# Tuning an antibody Fv against a PNPLA domain-containing protein

The starting design is an antibody Fv whose heavy chain (HC) and light chain (LC) both rest on the C-terminal half of the target, a PNPLA domain-containing protein from Gammaproteobacteria.

Target: MESNILEGVVIGASGGSIAGITVYLIQYLHQKARDFLEMRRINEWLKENSTGGKWRSTRAIASWTNLPEDRVQYLCSKDKEIKLSTGENEGLWGHRESVYLTDC

Starting design: VH: QVQLVQSGAEVKKPGASVKVSCKASGYTFDEYPIHWVRQAPGQGLEWMGYILPYYNRTKYAQNFQDRVTMTRDTSISTAYMELSRLRSDDTAVYYCARGIDDPHLANYFAYWGQGTTVTVSS VL: DIVMSQSPSSLSASVGDRVTITCKSSQSLYDDDQDKNFLAWYQQKPGKSPKLLIYWASRRASGVPDRFSGSGSGTDFTLTISSLQPEDFATYYCQQTYNGITFGQGTKLEIK

This is the structural model for those sequences.
């Protein structure tokens, strides 16, 4: 009786800790997958829409990619291919390659 | 002091090719596109295309798409424009140009080469 | 393609005159996001390369005298020389950079 109770407590505590770690890992991986997919969506839109010196506001990106503005600002700041403008037109985003391009 | 220095005048026959060079100095060559613009005698300016040296990325105006090739040699900071299957109406001055230093302003040409006269005659 | 039309094609004026050159585009050059019109003005003297005067429709390039000013928005743009100087006799071109790159056909400014 005591060993069965103790075994049950040990198994239950270990099972609870494994379940908690598992839920955390699933949530973490889900968050990373979402970040990747949303960042790709922003990146691809900017690649096509920040050509010819047409840098884009956080609001424009949010509207076209269907994401909240704070989410867009966060993801743009993490993408190495997305540049934040400085100087006279500061606070706009552009794809590092596309801002030099022009459509023909 | 950005400078763009072009190769000398060329005289060509119809059907030939011409390759004009544009040597850049006074800035980091890779960072800025080089545009090519031509001007026929007594006519206006016609944009031909650009090359972005860092990516070796080119875009050509539709009228030149099948006849123009733009290349670069980053080791000598030089861009090239080659126009093939020349016609008499290709007689023009050919300019290379670069935009203002600010990336927002890459298509506003603050720096120009001296021009290269290409004459196509039979 | 965005077509750029300048008027007049030529004009004669005297030193000290106020000169106005217009440029019309077949499409709007205004970008809401940057709040800028993607239009430039160039000056070209015979045998010389073009010189950038104005960008974003109204912004003077470095080293351009105050007598040169640009205005307009959307499809209608104006270059103004407030007091014409002897060195201002040249051909003037507008340029759109909104979609592709297209120049106007030029306006030749001659001494009267």
């Amino acid at each position: 009786m005591e060993s069965n109770i103790l075994e049950g407590v040990v198994i239950g505590a270990s099972g609870g800790s494994i379940a908690g770690i598992t839920v955390y890992l699933i949530q973490y991986l889900h968050q990373k997958a979402r970040d990747f997919l949303e960042m790709r969506r922003i990146n691809e839109w900017l690649k096509e829409n920040s050509t010819g010196g047409k840098w884009r506001s956080t609001r424009a990106i949010a509207s076209w990619t269907n994401l909240p503005e704070d989410r867009v600002q966060y993801l743009c700041s993490k993408d190495k291919e997305i540049k934040l403008s400085t100087g006279e037109n500061e606070g706009l985003w552009g794809h590092r390659e596309s801002v030099y391009l022009t459509d023909c | 002091q950005v400078q763009l220095v072009q190769s000398g005048a060329e005289v060509k026959k119809p059907g030939a090719s011409v390759k004009v060079s544009c040597k850049a100095s006074g800035y980091t060559f890779d960072e800025y596109p080089i545009h090519w613009v031509r001007q026929a005698p007594g006519q206006g300016l016609e944009w031909m295309g650009y090359i972005l040296p860092y990516y070796n990325r080119t875009k050509y105006a539709q009228n030149f798409q099948d006849r123009v090739t733009m290349t670069r040699d980053t080791s000598i900071s030089t861009a090239y424009m080659e126009l093939s299957r020349l016609r008499s109406d290709d007689t023009a001055v050919y300019y290379c140009a670069r935009g203002i230093d600010d990336p927002h302003l890459a298509n506003y040409f603050a720096y120009w080469g001296q021009g290269t006269t290409v004459t196509v005659s039979s | 393609d965005i077509v750029m039309s300048q008027s007049p094609s030529s004009l004669s004026a005297s030193v000290g005159d106020r000169v106005t050159i217009t440029c019309k585009s077949s499409q709007s050059l205004y970008d809401d996001d940057q709040d800028k019109n993607f239009l430039a003005w160039y000056q070209q003297k015979p045998g010389k390369s073009p010189k950038l005067l104005i960008y974003w429709a109204s912004r003077r390039a470095s080293g351009v005298p105050d007598r040169f000013s640009g205005s307009g928005s959307g499809t209608d743009f104006t270059l103004t020389i407030s007091s014409l100087q002897p060195e201002d006799f040249a051909t003037y071109y507008c340029q759109q950079t909104y979609n592709g790159i297209t120049f106007g056909q030029g306006t030749k400014l001659e001494i009267k």

Numbering is sequential along each chain. The HC loops gather around target Tyr100 and reach Trp55 and Glu97. The LC covers target Gly53 through Ser57 and also meets Glu88 and Asp103.

All structures and outcomes here are computed predictions, with no experiment behind them. Each round alters the parent, the best design so far, and is judged against it.

## Round 1: LC D33Y

LC Asp33 lies against target Arg56 and hydrogen-bonds to Ser57. What does tyrosine do here?

Result: Predicted binding is weaker, and the parent stays. The complex cannot be placed reliably, so the new contacts are unknown. A small acid probably suits the positive arginine and polar serine better than a bulky ring.

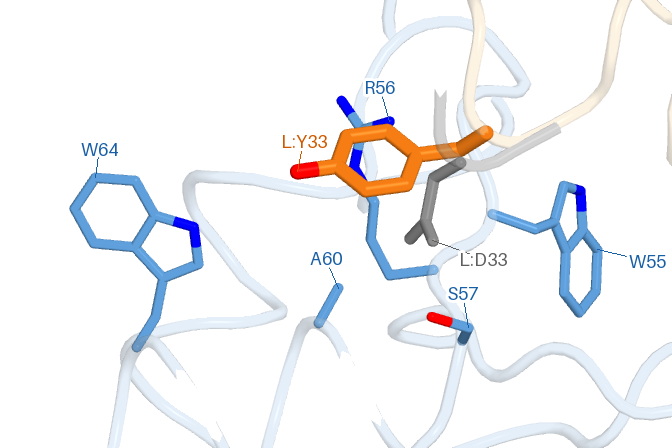
LC D33Y near target Arg56 and Ser57, with the old side chain gray, the new one orange and target residues blue. Each close-up shows one of several predicted models, with close polar atoms joined by dashes; the text counts only contacts that most of the models share.

## Round 2: HC L52I

HC Leu52 rests on target Tyr100. Does switching to its isomer matter?

Result: Predicted binding is about the same, so leucine remains. Ile52 leaves Tyr100 and only grazes target Glu97. Elsewhere, LC Asp33 gains a salt bridge to target Arg56 while other contacts lapse, so gains and losses may cancel.

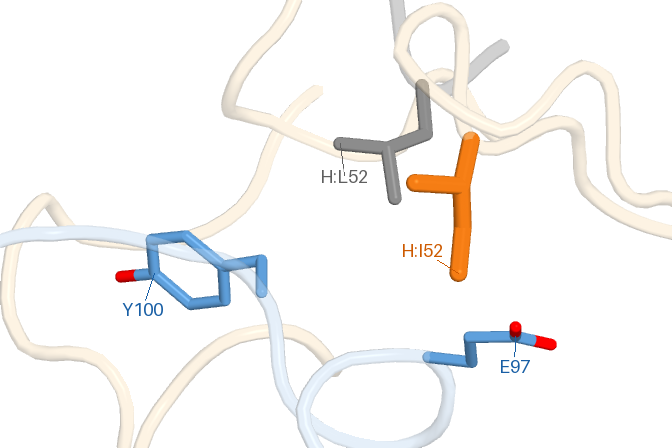
HC L52I beside target Glu97 and Tyr100.

## Round 3: HC Y32S

HC Tyr32, in CDR-H1, has no consistent target contact. What follows from shrinking it to serine?

Result: Predicted binding is stronger, and Y32S joins the parent. Ser32 only brushes target Tyr100, but neighboring HC Glu31 now meets that ring and forms salt bridges with target Lys83 and Arg96. Removing the tyrosine may let the loop settle closer.

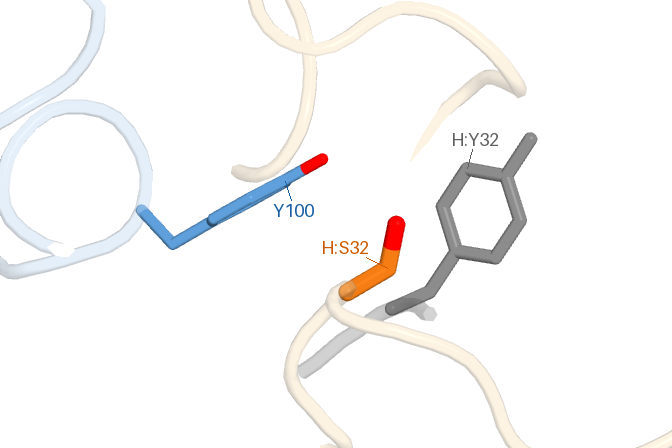
HC Y32S beside target Tyr100.

## Round 4: HC R57M and LC D33N

HC Arg57 forms a salt bridge with target Glu97. LC Asp33 forms one with target Arg56 and hydrogen-bonds to Ser57. What if both become neutral?

Result: Predicted binding is far weaker, and neither change is kept. No dependable bound arrangement emerges. Lost charge pairing is a plausible cause, though each change's share is unknown.

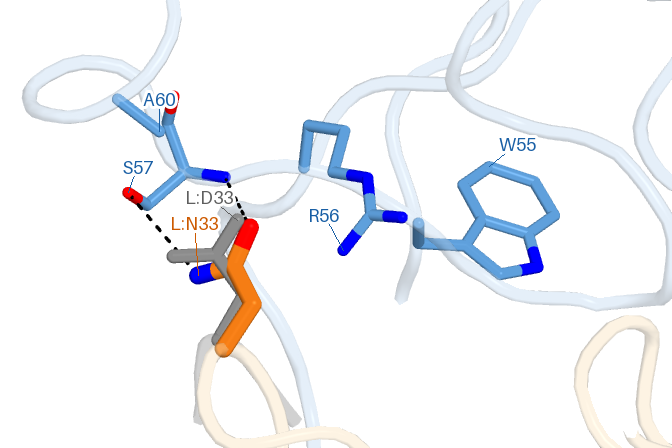
LC D33N near target Arg56 and Ser57.

## Round 5: LC D33Y

In the parent carrying HC Ser32, LC Asp33 engages target Arg56 and Ser57. How does tyrosine fare in this background?

Result: Again predicted binding is weaker, so aspartate stays. Tyr33 lies against target Arg56 and Ala60 without the salt bridge or the hydrogen bond to Ser57. Packing apparently cannot replace those polar links.

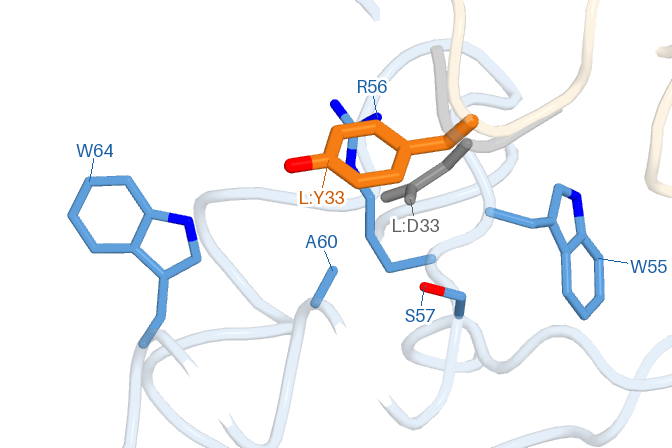
LC D33Y with target Arg56, Ser57 and Ala60.

## Round 6: HC S32Y and LC N99H

HC Ser32 brushes target Tyr100, and LC Asn99 skims target Asp103 and Cys104. What comes of restoring the tyrosine while adding histidine?

Result: The pair gives weaker predicted binding and is dropped. His99 hydrogen-bonds to Asp103 and Tyr32 meets Tyr100, but HC Glu31 loses the contacts gained in round 3. That reversal suggests the tyrosine is responsible, though histidine is not tested alone.

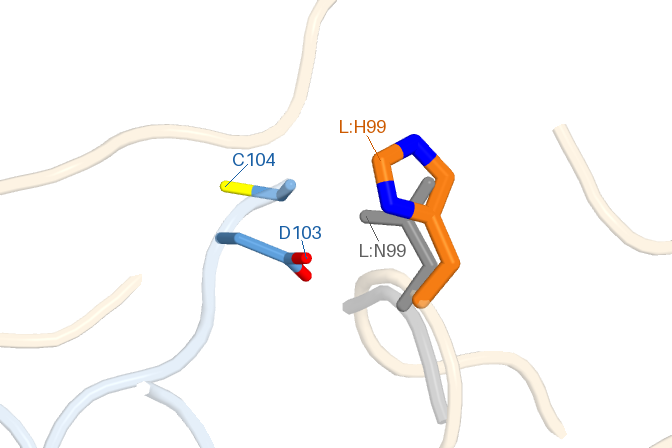
LC N99H beside target Asp103 and Cys104.

## Round 7: LC R59W and LC N99T

LC Arg59 forms a salt bridge with target Glu88, while LC Asn99 lightly meets target Asp103 and Cys104. How do tryptophan and threonine compare?

Result: Predicted binding is essentially unchanged, and the parent stands. Trp59 rests on Glu88 and Thr99 on Asp103. Either the salt bridge matters little or the new packing offsets its loss.

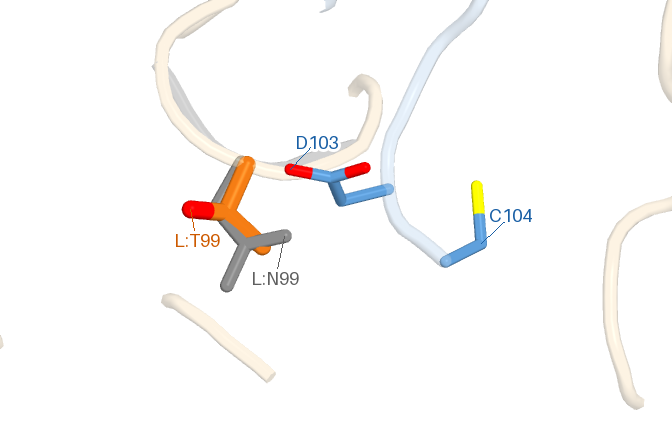
LC N99T beside target Asp103 and Cys104.

## Round 8: HC E31D and LC F38I

HC Glu31 pairs with target Lys83 and Arg96 and touches Tyr100. LC Phe38 covers target Gly53 and Lys54. What do smaller residues of similar character do?

Result: Predicted binding becomes much weaker, and both are discarded. Asp31 makes only a backbone hydrogen bond to Tyr100, and Ile38 has no lasting target contact. Both may be too short, but their effects cannot be separated.

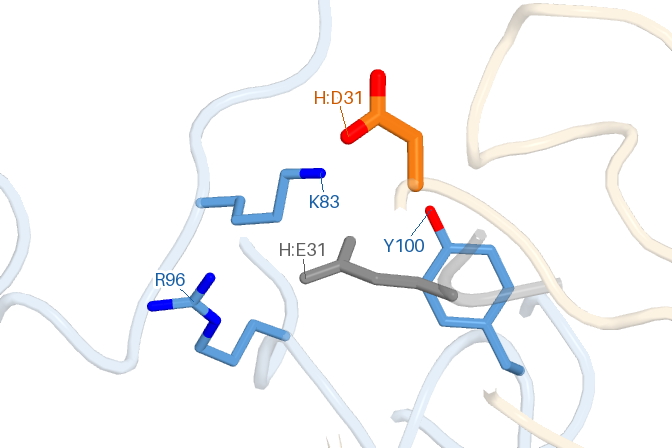
HC E31D with target Lys83, Arg96 and Tyr100.

## Round 9: HC N107G and LC N99E

HC Asn107 grazes target Gly52, Tyr100 and Thr102, as LC Asn99 does target Asp103 and Cys104. What happens with glycine and glutamate?

Result: The parent stays, because predicted binding is weaker. Gly107 loses touch with the target, Glu99 scarcely reaches Asp103, and HC Glu31 loses its bridge to target Lys83. Glycine may loosen CDR-H3, or glutamate may repel the acidic Asp103.

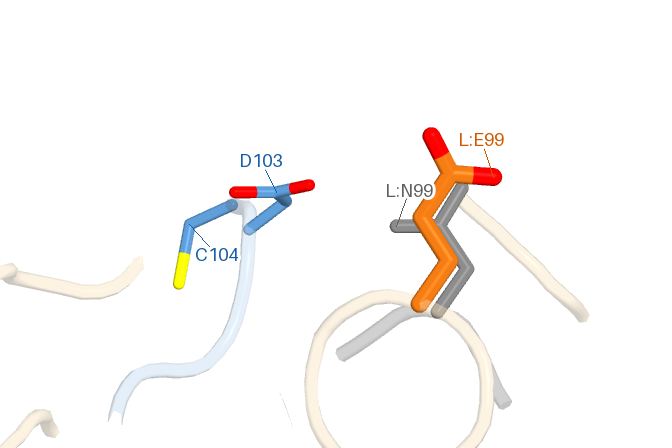
LC N99E near target Asp103 and Cys104.

## Round 10: HC K59L and HC N107Q

HC Lys59 lies against target Cys104, and HC Asn107 skims target Gly52, Tyr100 and Thr102. How do leucine and glutamine fare?

Result: Predicted binding is weaker, so neither carries forward. Leu59 keeps the Cys104 contact, and Gln107 hydrogen-bonds to the Gly52 backbone. However, HC Glu31 loses its salt bridges and HC His104 its hydrogen bond to target Ser85, perhaps because the longer glutamine shifts the fit.

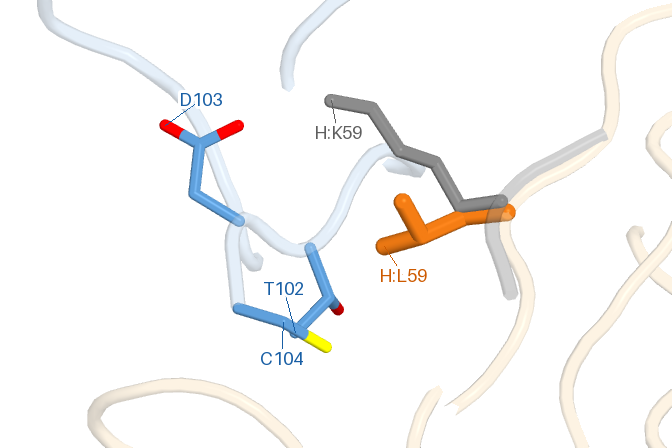
HC K59L with target Thr102, Asp103 and Cys104.

## Round 11: HC P103M and LC R59Y

HC Pro103 sits against target Trp55 and Tyr100, and LC Arg59 pairs with target Glu88. What do methionine and tyrosine bring?

Result: They bring weaker predicted binding and are set aside. Met103 additionally reaches target Lys83 and Val99, and Tyr59 hydrogen-bonds to Glu88. HC Glu31 loses its salt bridges and its Tyr100 contact, possibly because methionine crowds the same patch.

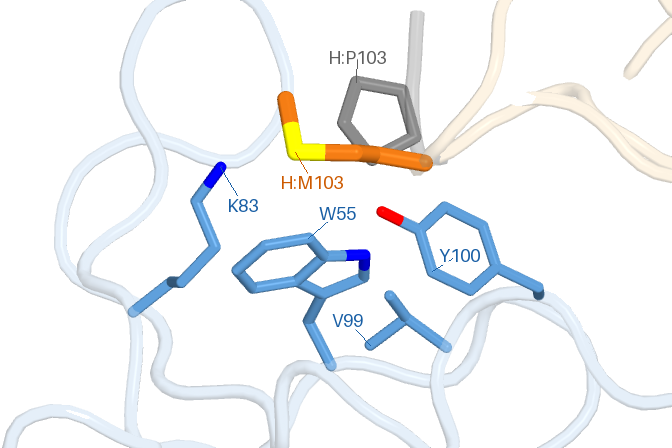
HC P103M among target Trp55, Lys83, Val99 and Tyr100.

## Round 12: LC Q34Y

LC Gln34 hydrogen-bonds to the backbone of target Gly53 and Trp55 and lies against Lys54, Trp55 and Leu92. What does an aromatic ring do in its place?

Result: Predicted binding is stronger, making this the new parent. Tyr34 gives up the backbone bonds and nestles against target Trp55, Asn89 and Leu92, while HC His104 gains a hydrogen bond to Trp55. This partly hydrophobic patch seems to suit a ring.

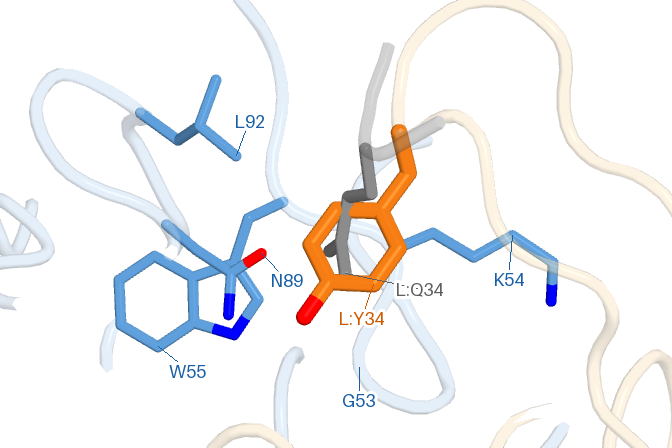
LC Q34Y with target Trp55, Asn89 and Leu92.

## Round 13: HC F29S and HC L52W

HC Phe29 has no regular target contact, while HC Leu52 touches target Tyr100 and Leu101. What if the first shrinks and the second grows?

Result: Together they give stronger predicted binding, and both enter the parent. Trp52 spans target Glu97, Tyr100 and Leu101, while Ser29 stays off the target. LC Lys36 gains a hydrogen bond to target Asn89, although HC Glu31 releases target Lys83 and Tyr100, and HC Tyr50 loses a hydrogen bond. Tryptophan's broad face may help, but so may a loop adjustment around Ser29.

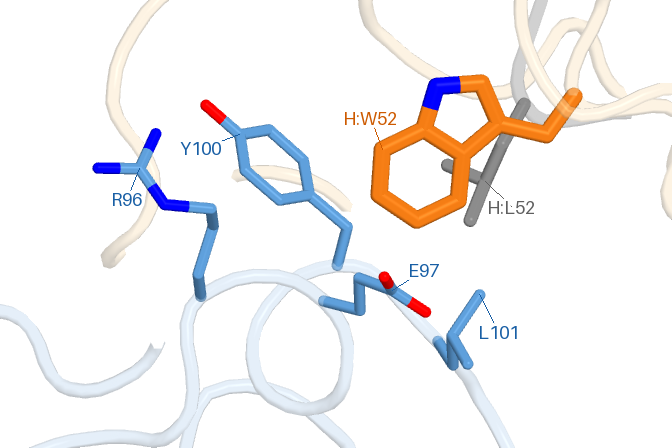
HC L52W with target Glu97, Tyr100 and Leu101.

## Round 14: HC N107Y

HC Asn107 now lightly touches target Gly52, Tyr100, Leu101 and Thr102. How does tyrosine fare there?

Result: Predicted binding is far weaker, and asparagine stays. Tyr107 presses against the same residues and hydrogen-bonds to the target backbone from Tyr100 to Thr102, while HC Arg57 and LC Ile101 lose some packing. The contacts do not explain so large a drop, though crowding is possible.

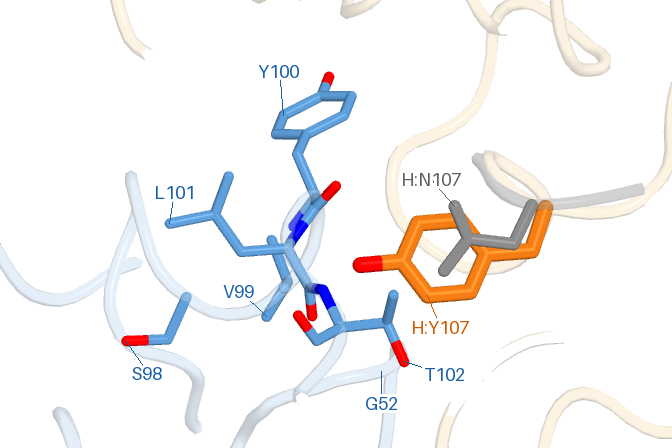
HC N107Y with target Gly52, Tyr100, Leu101 and Thr102.

## Round 15: HC S32M

HC Ser32 now rests on target Tyr100. Does methionine make a difference?

Result: Predicted binding holds about level, and serine is retained. Met32 also rests on Tyr100. The position seems to accept a flexible chain more readily than a rigid tyrosine ring.

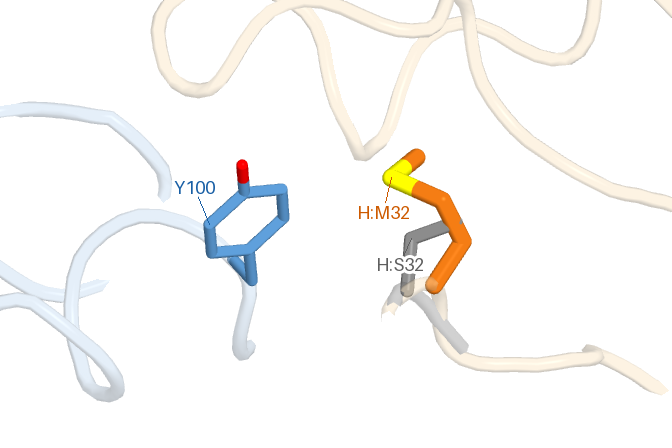
HC S32M beside target Tyr100.

## The best design: HC F29S, Y32S and L52W with LC Q34Y

The design from round 13 is the best overall, with a confidently modeled interface and far stronger predicted binding than the start.

Final design: VH: QVQLVQSGAEVKKPGASVKVSCKASGYTSDESPIHWVRQAPGQGLEWMGYIWPYYNRTKYAQNFQDRVTMTRDTSISTAYMELSRLRSDDTAVYYCARGIDDPHLANYFAYWGQGTTVTVSS VL: DIVMSQSPSSLSASVGDRVTITCKSSQSLYDDDYDKNFLAWYQQKPGKSPKLLIYWASRRASGVPDRFSGSGSGTDFTLTISSLQPEDFATYYCQQTYNGITFGQGTKLEIK

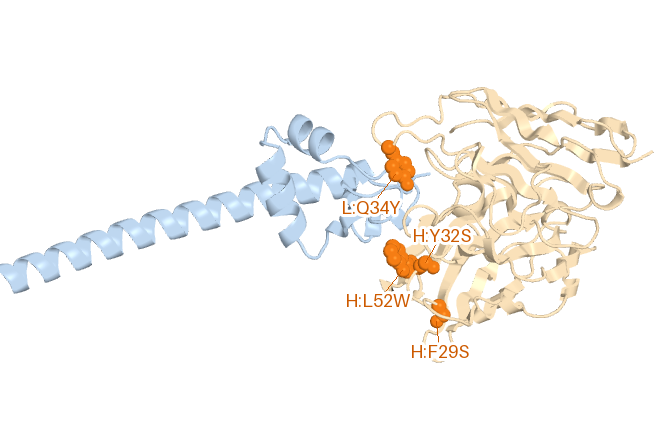
The final complex, with the target pale blue, the binder pale orange and side chains that differ from the start as orange spheres.

## What this target wants

The predictions favor close packing around two aromatic target residues. Tyr100 is enclosed by HC Ser32, Pro33, Trp52, Pro103 and Ala106, while Trp55 meets HC Pro103, HC His104 and LC Tyr34. Tyrosine is preferred to glutamine at LC 34, and serine or methionine suits HC 32. Tryptophan at HC 52 is supported only together with HC Ser29.

Around this core, the models favor matched charges: LC Asp33 at target Arg56 and, less certainly, HC Arg57 at target Glu97 and HC Glu31 near target Arg96. LC Phe38 is probably worth keeping over target Gly53 and Lys54.

The predictions disfavor tyrosine at LC 33, HC 32 and HC 107, and every design replacing HC Asn107 fares worse. Extra contacts at one residue are a poor guide, since they often come with losses elsewhere in the interface.